# Fitting a nanobody to a DUF6894 protein

The surface this nanobody covers, on a DUF6894 family protein from Mesorhizobium liriopis, is one face of a helix together with neighboring strands and a loop.

Target sequence: MPQYFFDTLENGRHVQGDVGLPCSSDADARLEAMKALPSIARDRIPSKDDWQAFTIQVRDKGGRGVYSATLTFAGQWLDGNESGTEGAPR

Starting nanobody: QVQLVESGGGLVQAGGSLRLSCGASGTTLSGGASGWYRQASGKQRELVASIYSAGIIVYADSVKGRFTISRDNAKNTVYLQMNSLKPEDTAVYYCKARVRRGGLYIDYWGQGTQVTVSS

Folding the sequences together gives this model.
């Protein structure tokens, strides 16, 4: 079966995949990336940061880019006091 | 019931190697998320290495190139080969497995194994 390589990035920090995964086609490699991405995000989102981005890039064994997917997380507190300094008295 | 049992921890000199093993019972590890986390004294538990989906691997930056995670689906076991150990690697190492239960994913943890790296 063809070999595919999955590079993962977290907030722009690239970690090149060094172990190939056999997939029957480009479409199957895309599907594996789509399955892995939410699972990675679930493990990594619980942190102090409210903005995070997770990317998987798929390459074939020749180094050709096949697929790229990004999942972004943007959280915010719904506290009315977040802009309290803006409302300072005149 | 799902049970994860770690082994292979201990005391080792800097530059040395250890291999951690995590055997699972009550669930299968294949096709799912499983991996290793560590917690140093006074710090939050952090990812060391994890296997997602059918074999996509994520490493913490601090261990890339020194540690290797692998999974033997026939033995229902996940391994962590730790080479070139540094005192900074001293921590309790925990195995984690994610198990699908109905419409939810539940994480199970092992008891932890101490790794101490002396300078």
């Amino acid at each position: 079966m063809p070999q595919y390589f999955f590079d993962t990035l977290e907030n722009g920090r690239h970690v090149q995949g060094d172990v190939g995964l056999p997939c029957s086609s480009d479409a199957d490699a895309r599907l594996e990336a789509m399955k892995a991405l939410p699972s990675i995000a679930r493990d990594r989102i619980p942190s102090k940061d409210d903005w995070q981005a997770f990317t998987i890039q798929v390459r074939d064994k020749g180094g050709r880019g096949v697929y790229s997917a990004t999942l972004t997380f943007a959280g915010q507190w719904l506290d009315g006091n977040e802009s309290g300094t803006e409302g300072a008295p005149r | 019931q799902v049970q994860l049992v770690e082994s292979g921890g201990g005391l080792v000199q800097a530059g040395g190697s250890l291999r951690l093993s995590c055997g699972a019972s009550g669930t299968t590890l294949s096709g799912g998320a499983s991996g290793w986390y560590r917690q140093a004294s006074g710090k939050q538990r952090e990812l060391v290495a994890s296997i997602y989906s059918a074999g996509i691997i994520v490493y913490a930056d601090s261990v890339k190139g020194r540690f290797t995670i692998s999974r033997d689906n026939a033995k229902n076991t996940v391994y962590l080969q730790m080479n070139s150990l540094k005192p900074e690697d001293t921590a309790v190492y925990y195995c984690k497995a994610r198990v699908r239960r109905g419409g939810l994913y539940i994480d199970y943890w092992g008891q932890g194994t101490q790794v101490t790296v002396s300078s």

Numbering runs sequentially along each chain, not by an antibody scheme. Every structure here, and every gain, loss or lack of change, is a computed estimate rather than a measurement. Each candidate makes swaps in the working design, the best nanobody so far.

## 1. I56Q/D107E

The starting nanobody has no reliable pose, so no contacts can be assigned to its I56 (CDR2) or D107 (CDR3). What does I56Q/D107E do?

It is predicted to bind worse and is dropped. Its placement is also uncertain, so contacts cannot explain why.

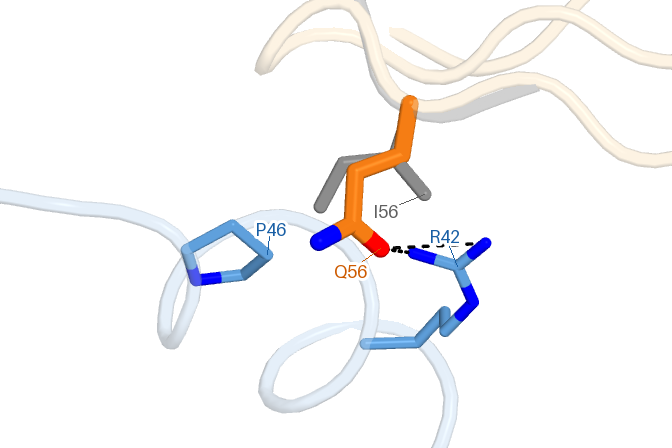
I56Q near target R42 and P46, with the old binder overlaid on the new pose (old side chain gray, new orange, target blue). In every panel, a dashed line is a polar contact in that particular model; a bond that most other predictions lack is treated as absent in the text.

## 2. G55A/Y105S

With no contacts yet established for G55 (CDR2) or Y105 (CDR3), how does G55A/Y105S fare?

The calculation favors it, and both swaps stay. A credible pose emerges: A55 rests against target F6 and L21, and S105 makes a backbone hydrogen bond to target R42. The added methyl plausibly suits that hydrophobic patch, though either swap could be responsible.

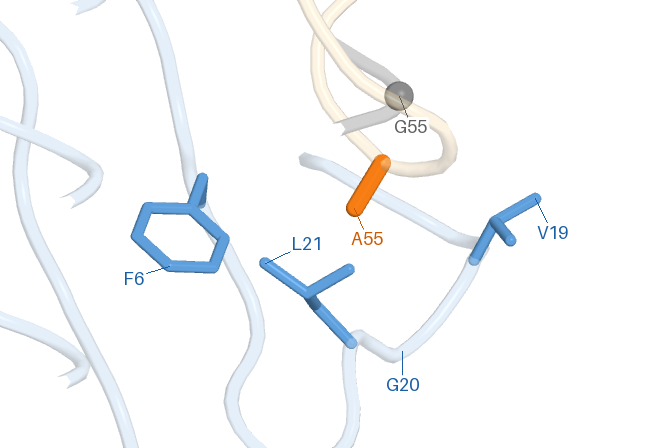
G55A beside target F6, V19, G20 and L21, with the old binder overlaid on the new pose.

## 3. S53N

S53 in CDR2 makes no lasting contact. What follows from S53N?

This swap is expected to enhance affinity and is kept. N53 lies against target L21, probably thanks to its longer reach.

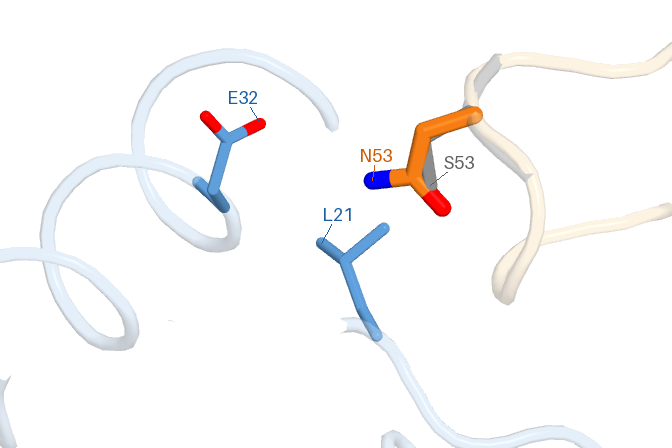
S53N near target L21 and E32.

## 4. A54G

A54 in CDR2 only grazes target V19 and L21. How does A54G compare?

The calculation disfavors it, so alanine stays. G54 brushes only V19, and binder A55 trades target F6 for V19. New hydrogen bonds to target E32 and T8 apparently fail to compensate, and glycine may also loosen the loop.

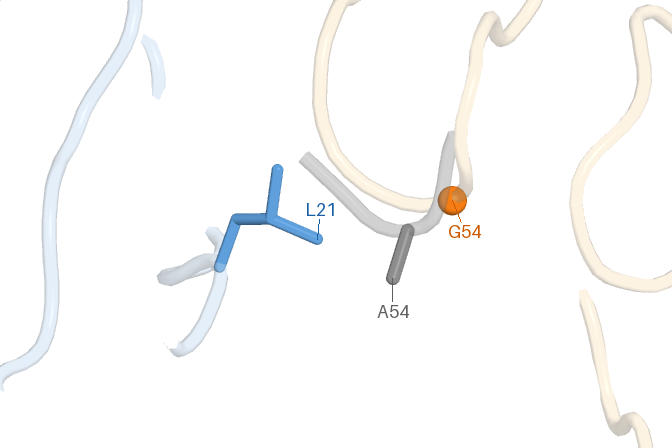
A54G near target L21.

## 5. L104G

L104 in CDR3 has no consistent partner on the target. Does L104G matter?

It is predicted to bind better and joins the working design. G104 has no partner either, but neighboring S105 gains a hydrogen bond to target R42, perhaps because the loop bends more freely.

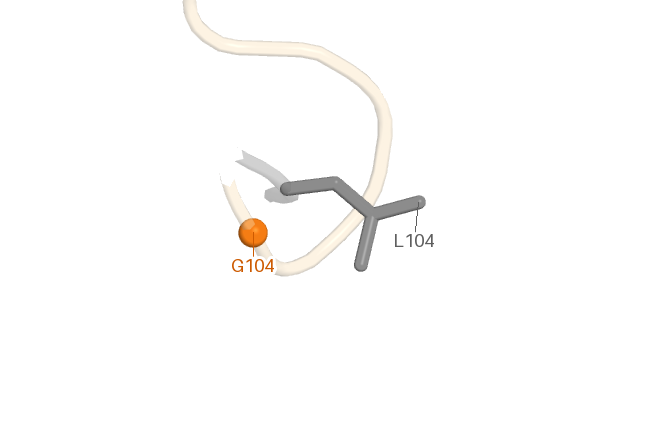
L104G, with no target residue close enough to draw.

## 6. A55T/K96H

Binder A55 touches target F6 and L21, while K96 in CDR3 forms a salt bridge with target D43. What happens with A55T/K96H?

The pair is expected to reduce affinity sharply and is discarded. No dependable pose remains. Threonine may be too polar for the patch, or mostly neutral histidine may fail to replace lysine's charge.

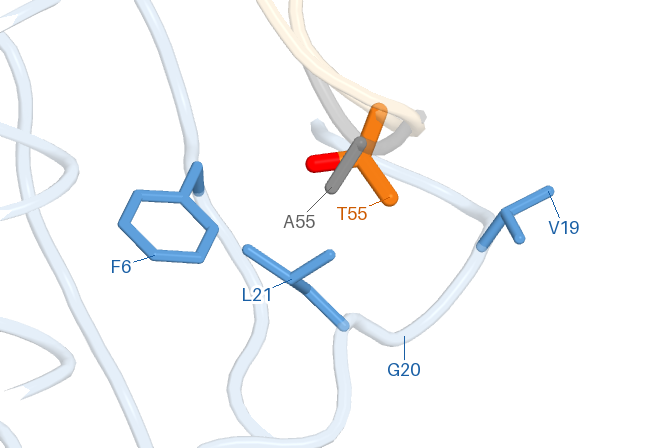
A55T beside target F6, V19, G20 and L21.

## 7. K96Y/I106D

In CDR3, K96 pairs with target D43 and I106 skims target R42. Where does K96Y/I106D lead?

It is strongly disfavored by the calculation, and neither swap stays. Y96 hydrogen-bonds to D43, D106 finds no stable partner, and binder R98 loses its bond to the backbone of target S39. Giving up a salt bridge while adding negative charge probably suits the D43 region poorly.

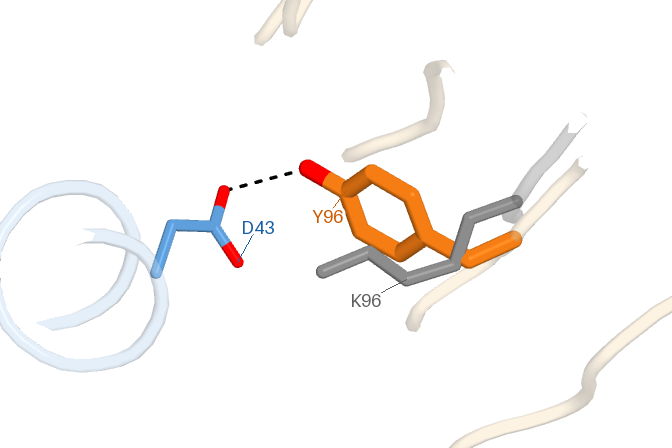
K96Y near target D43.

## 8. Y52N/I56M

Y52 in CDR2 lies across target S39, I40 and D43, hydrogen-bonding to D43, while binder I56 meets target F6. What does Y52N/I56M bring?

This candidate is predicted to bind far worse and is set aside. In a different pose, N52 merely brushes F6, while M56 contacts target F6, E32 and A36. Losing the ring against the helix is a likely cause, though not isolated here.

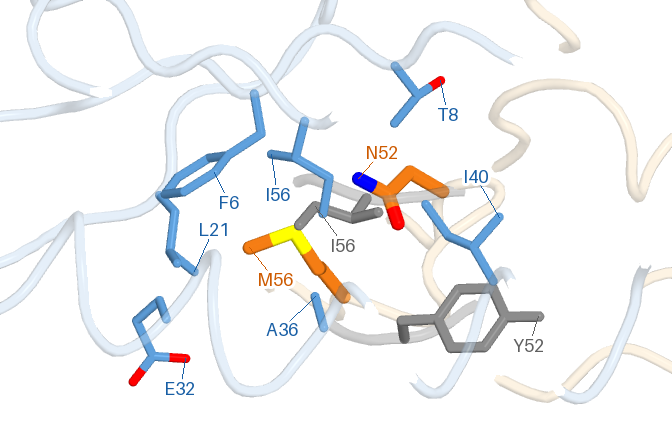
Y52N/I56M among target F6, T8, L21, E32, A36, I40 and I56.

## 9. K96R/R98Y

Binder K96 and R98 both form salt bridges from CDR3 to target D43; R98 also hydrogen-bonds to target S39 and leans on target R42. How does K96R/R98Y fare?

The calculation disfavors it, leaving the working design unchanged. Y98 touches R42 and hydrogen-bonds to D43, but both salt bridges vanish, and R96 sits near the similarly charged R42. Positive charge seems to need precise placement.

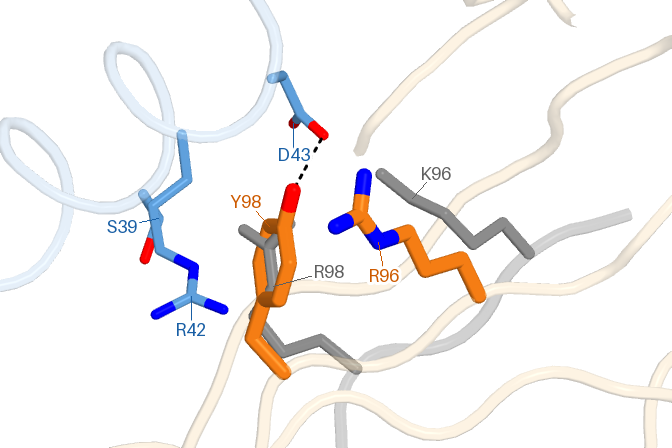
K96R/R98Y near target S39, R42 and D43.

## 10. A55V/K96N

Given binder A55 against target F6 and L21, and binder K96 paired with target D43, what does A55V/K96N do?

Much reduced affinity is expected, so both swaps are dropped. V55 keeps both hydrophobic contacts, but N96 has no lasting partner, and a hydrogen bond to target R42 and a contact with target R44 disappear. The missing salt bridge is the likelier cause, although valine may contribute.

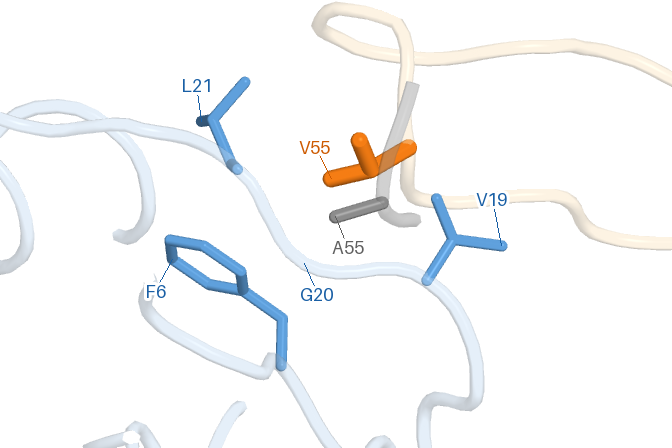
A55V beside target F6, V19, G20 and L21.

## 11. I56D

Binder I56 in CDR2 sits against target F6. What is the effect of I56D?

It is predicted to bind far worse, and isoleucine stays. The nanobody can no longer be placed reliably, probably because burying a charge against a phenyl ring is costly.

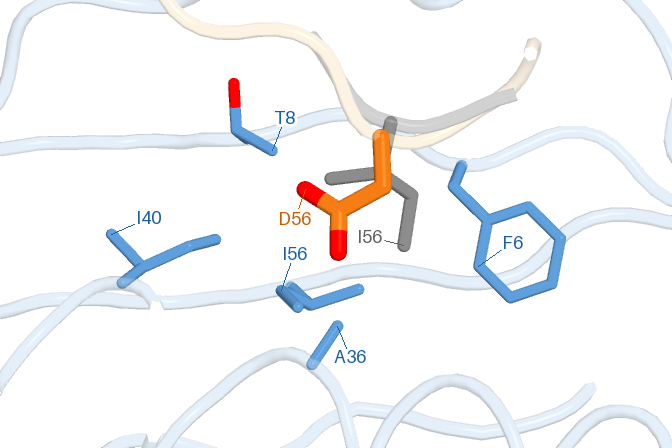
I56D overlaid on the earlier pose, near target F6, T8, A36, I40 and I56.

## 12. Y52F/N53F

Binder Y52 covers target S39, I40 and D43, while binder N53 lightly touches target L21 and E32. How does Y52F/N53F compare?

The calculation strongly disfavors the pair, which is discarded. No trustworthy pose is found. F52 lacks the hydroxyl for bonding to D43, and F53 may crowd its neighbors; either could matter.

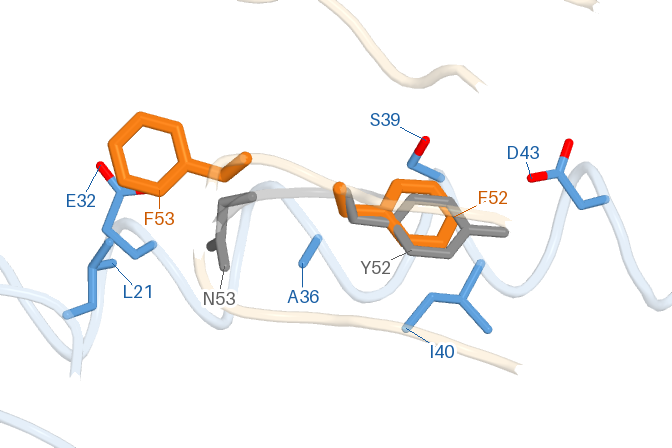
Y52F/N53F overlaid on the earlier pose, near target L21, E32, A36, S39, I40 and D43.

## 13. Y52I/R98Y

Binder Y52 and R98 converge on target S39 and D43 from different loops. What comes of Y52I/R98Y?

It is expected to reduce affinity greatly and is not kept. I52 touches only target A36, and Y98 contacts target R42 and D43 with a hydrogen bond replacing the salt bridge. Both swaps plausibly weaken the hold on D43.

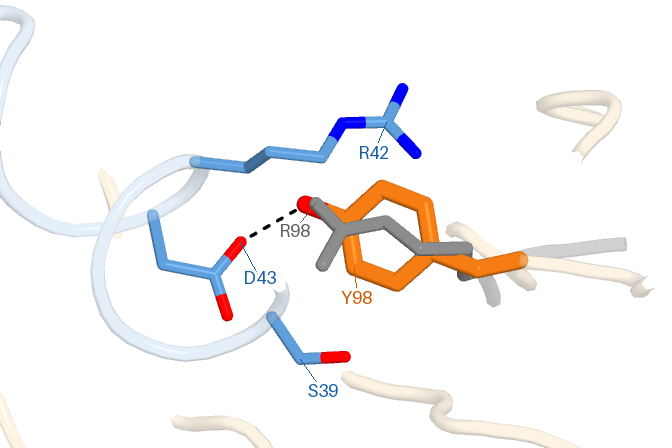
R98Y near target S39, R42 and D43.

## 14. V58I/S105G

V58 in CDR2 touches target I40, and S105 in CDR3 hydrogen-bonds to target R42 through backbone and side chain. What about V58I/S105G?

The calculation favors it, and it becomes the working design. I58 still meets I40, G105 retains the backbone bond, and binder G103 adds another to R42, although binder R101 now approaches the like-charged target K35. Fuller hydrophobic packing, a more pliable loop or both could explain the gain.

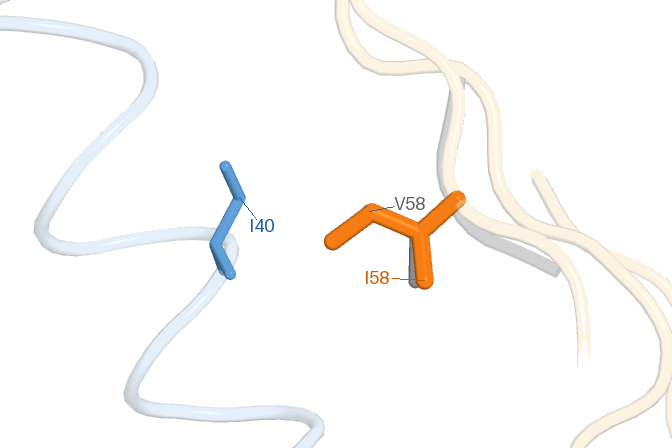
V58I beside target I40.

## 15. Y52A/R98Q

Binder Y52 hydrogen-bonds to target D43, and binder R98 pairs with its charge. What does Y52A/R98Q do?

Far worse binding is predicted, so neither swap stays. The pose shifts: A52 touches target A36, Q98 hydrogen-bonds to target S39 and D43, and binder D61 loses its salt bridge with target R13. Neutral hydrogen bonds apparently cannot replace the ring and charge together.

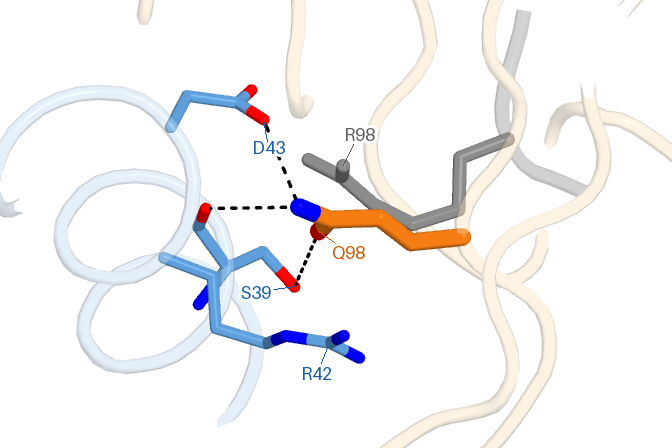
R98Q near target S39, R42 and D43.

## 16. Y52H

Binder Y52 spans target S39, I40 and D43. How does Y52H fare?

It is strongly disfavored by the calculation, and tyrosine stays. H52 touches S39 and I40 and hydrogen-bonds to S39, but misses D43. Binder Y37 gains a bond to D43, while binder R98 loses its salt bridge there. Tyrosine's longer reach probably helps organize this network.

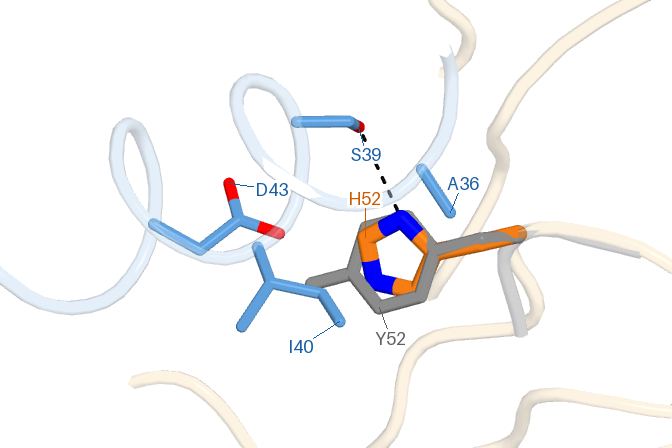
Y52H near target A36, S39, I40 and D43.

## What this target wants

The best design is candidate 14, carrying S53N/G55A/V58I/L104G/S105G. It is predicted to bind far better than the start, with moderate confidence in its modelled interface.

Final sequence: QVQLVESGGGLVQAGGSLRLSCGASGTTLSGGASGWYRQASGKQRELVASIYNAAIIIYADSVKGRFTISRDNAKNTVYLQMNSLKPEDTAVYYCKARVRRGGGGIDYWGQGTQVTVSS

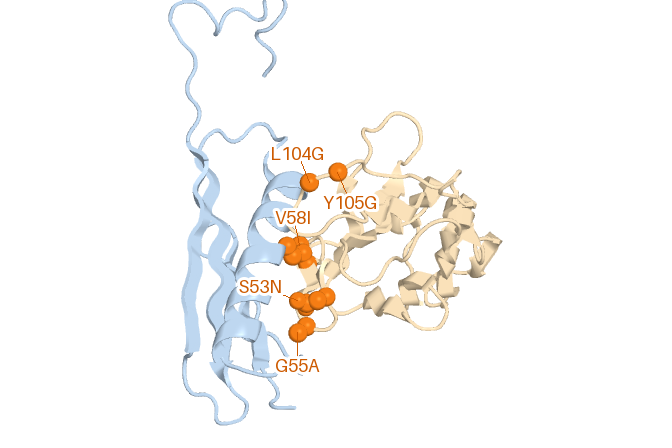
The final complex, with the target pale blue, the binder pale orange and side chains that differ from the start as orange spheres.

The predictions favor surrounding target D43 with a tyrosine at binder position 52 and positive side chains at 96 (lysine) and 98 (arginine). The evidence is clearest for Y52, since the other two change only in paired swaps.

They also favor nonpolar CDR2 side chains on the hydrophobic patch: A55 on target F6 and L21, binder I56 on target F6 and A36, and I58 on target I40. Binder N53 reaches L21 at the edge. In CDR3, a glycine-rich stretch from 103 to 105 offers backbone hydrogen bonds to target R42, which also pairs with binder D107. Framework L47 and D61 meet target R44 and R13, respectively.

The calculations argue against glycine at binder position 54, aspartate at 56, replacing Y52, and giving up the salt bridges to target D43.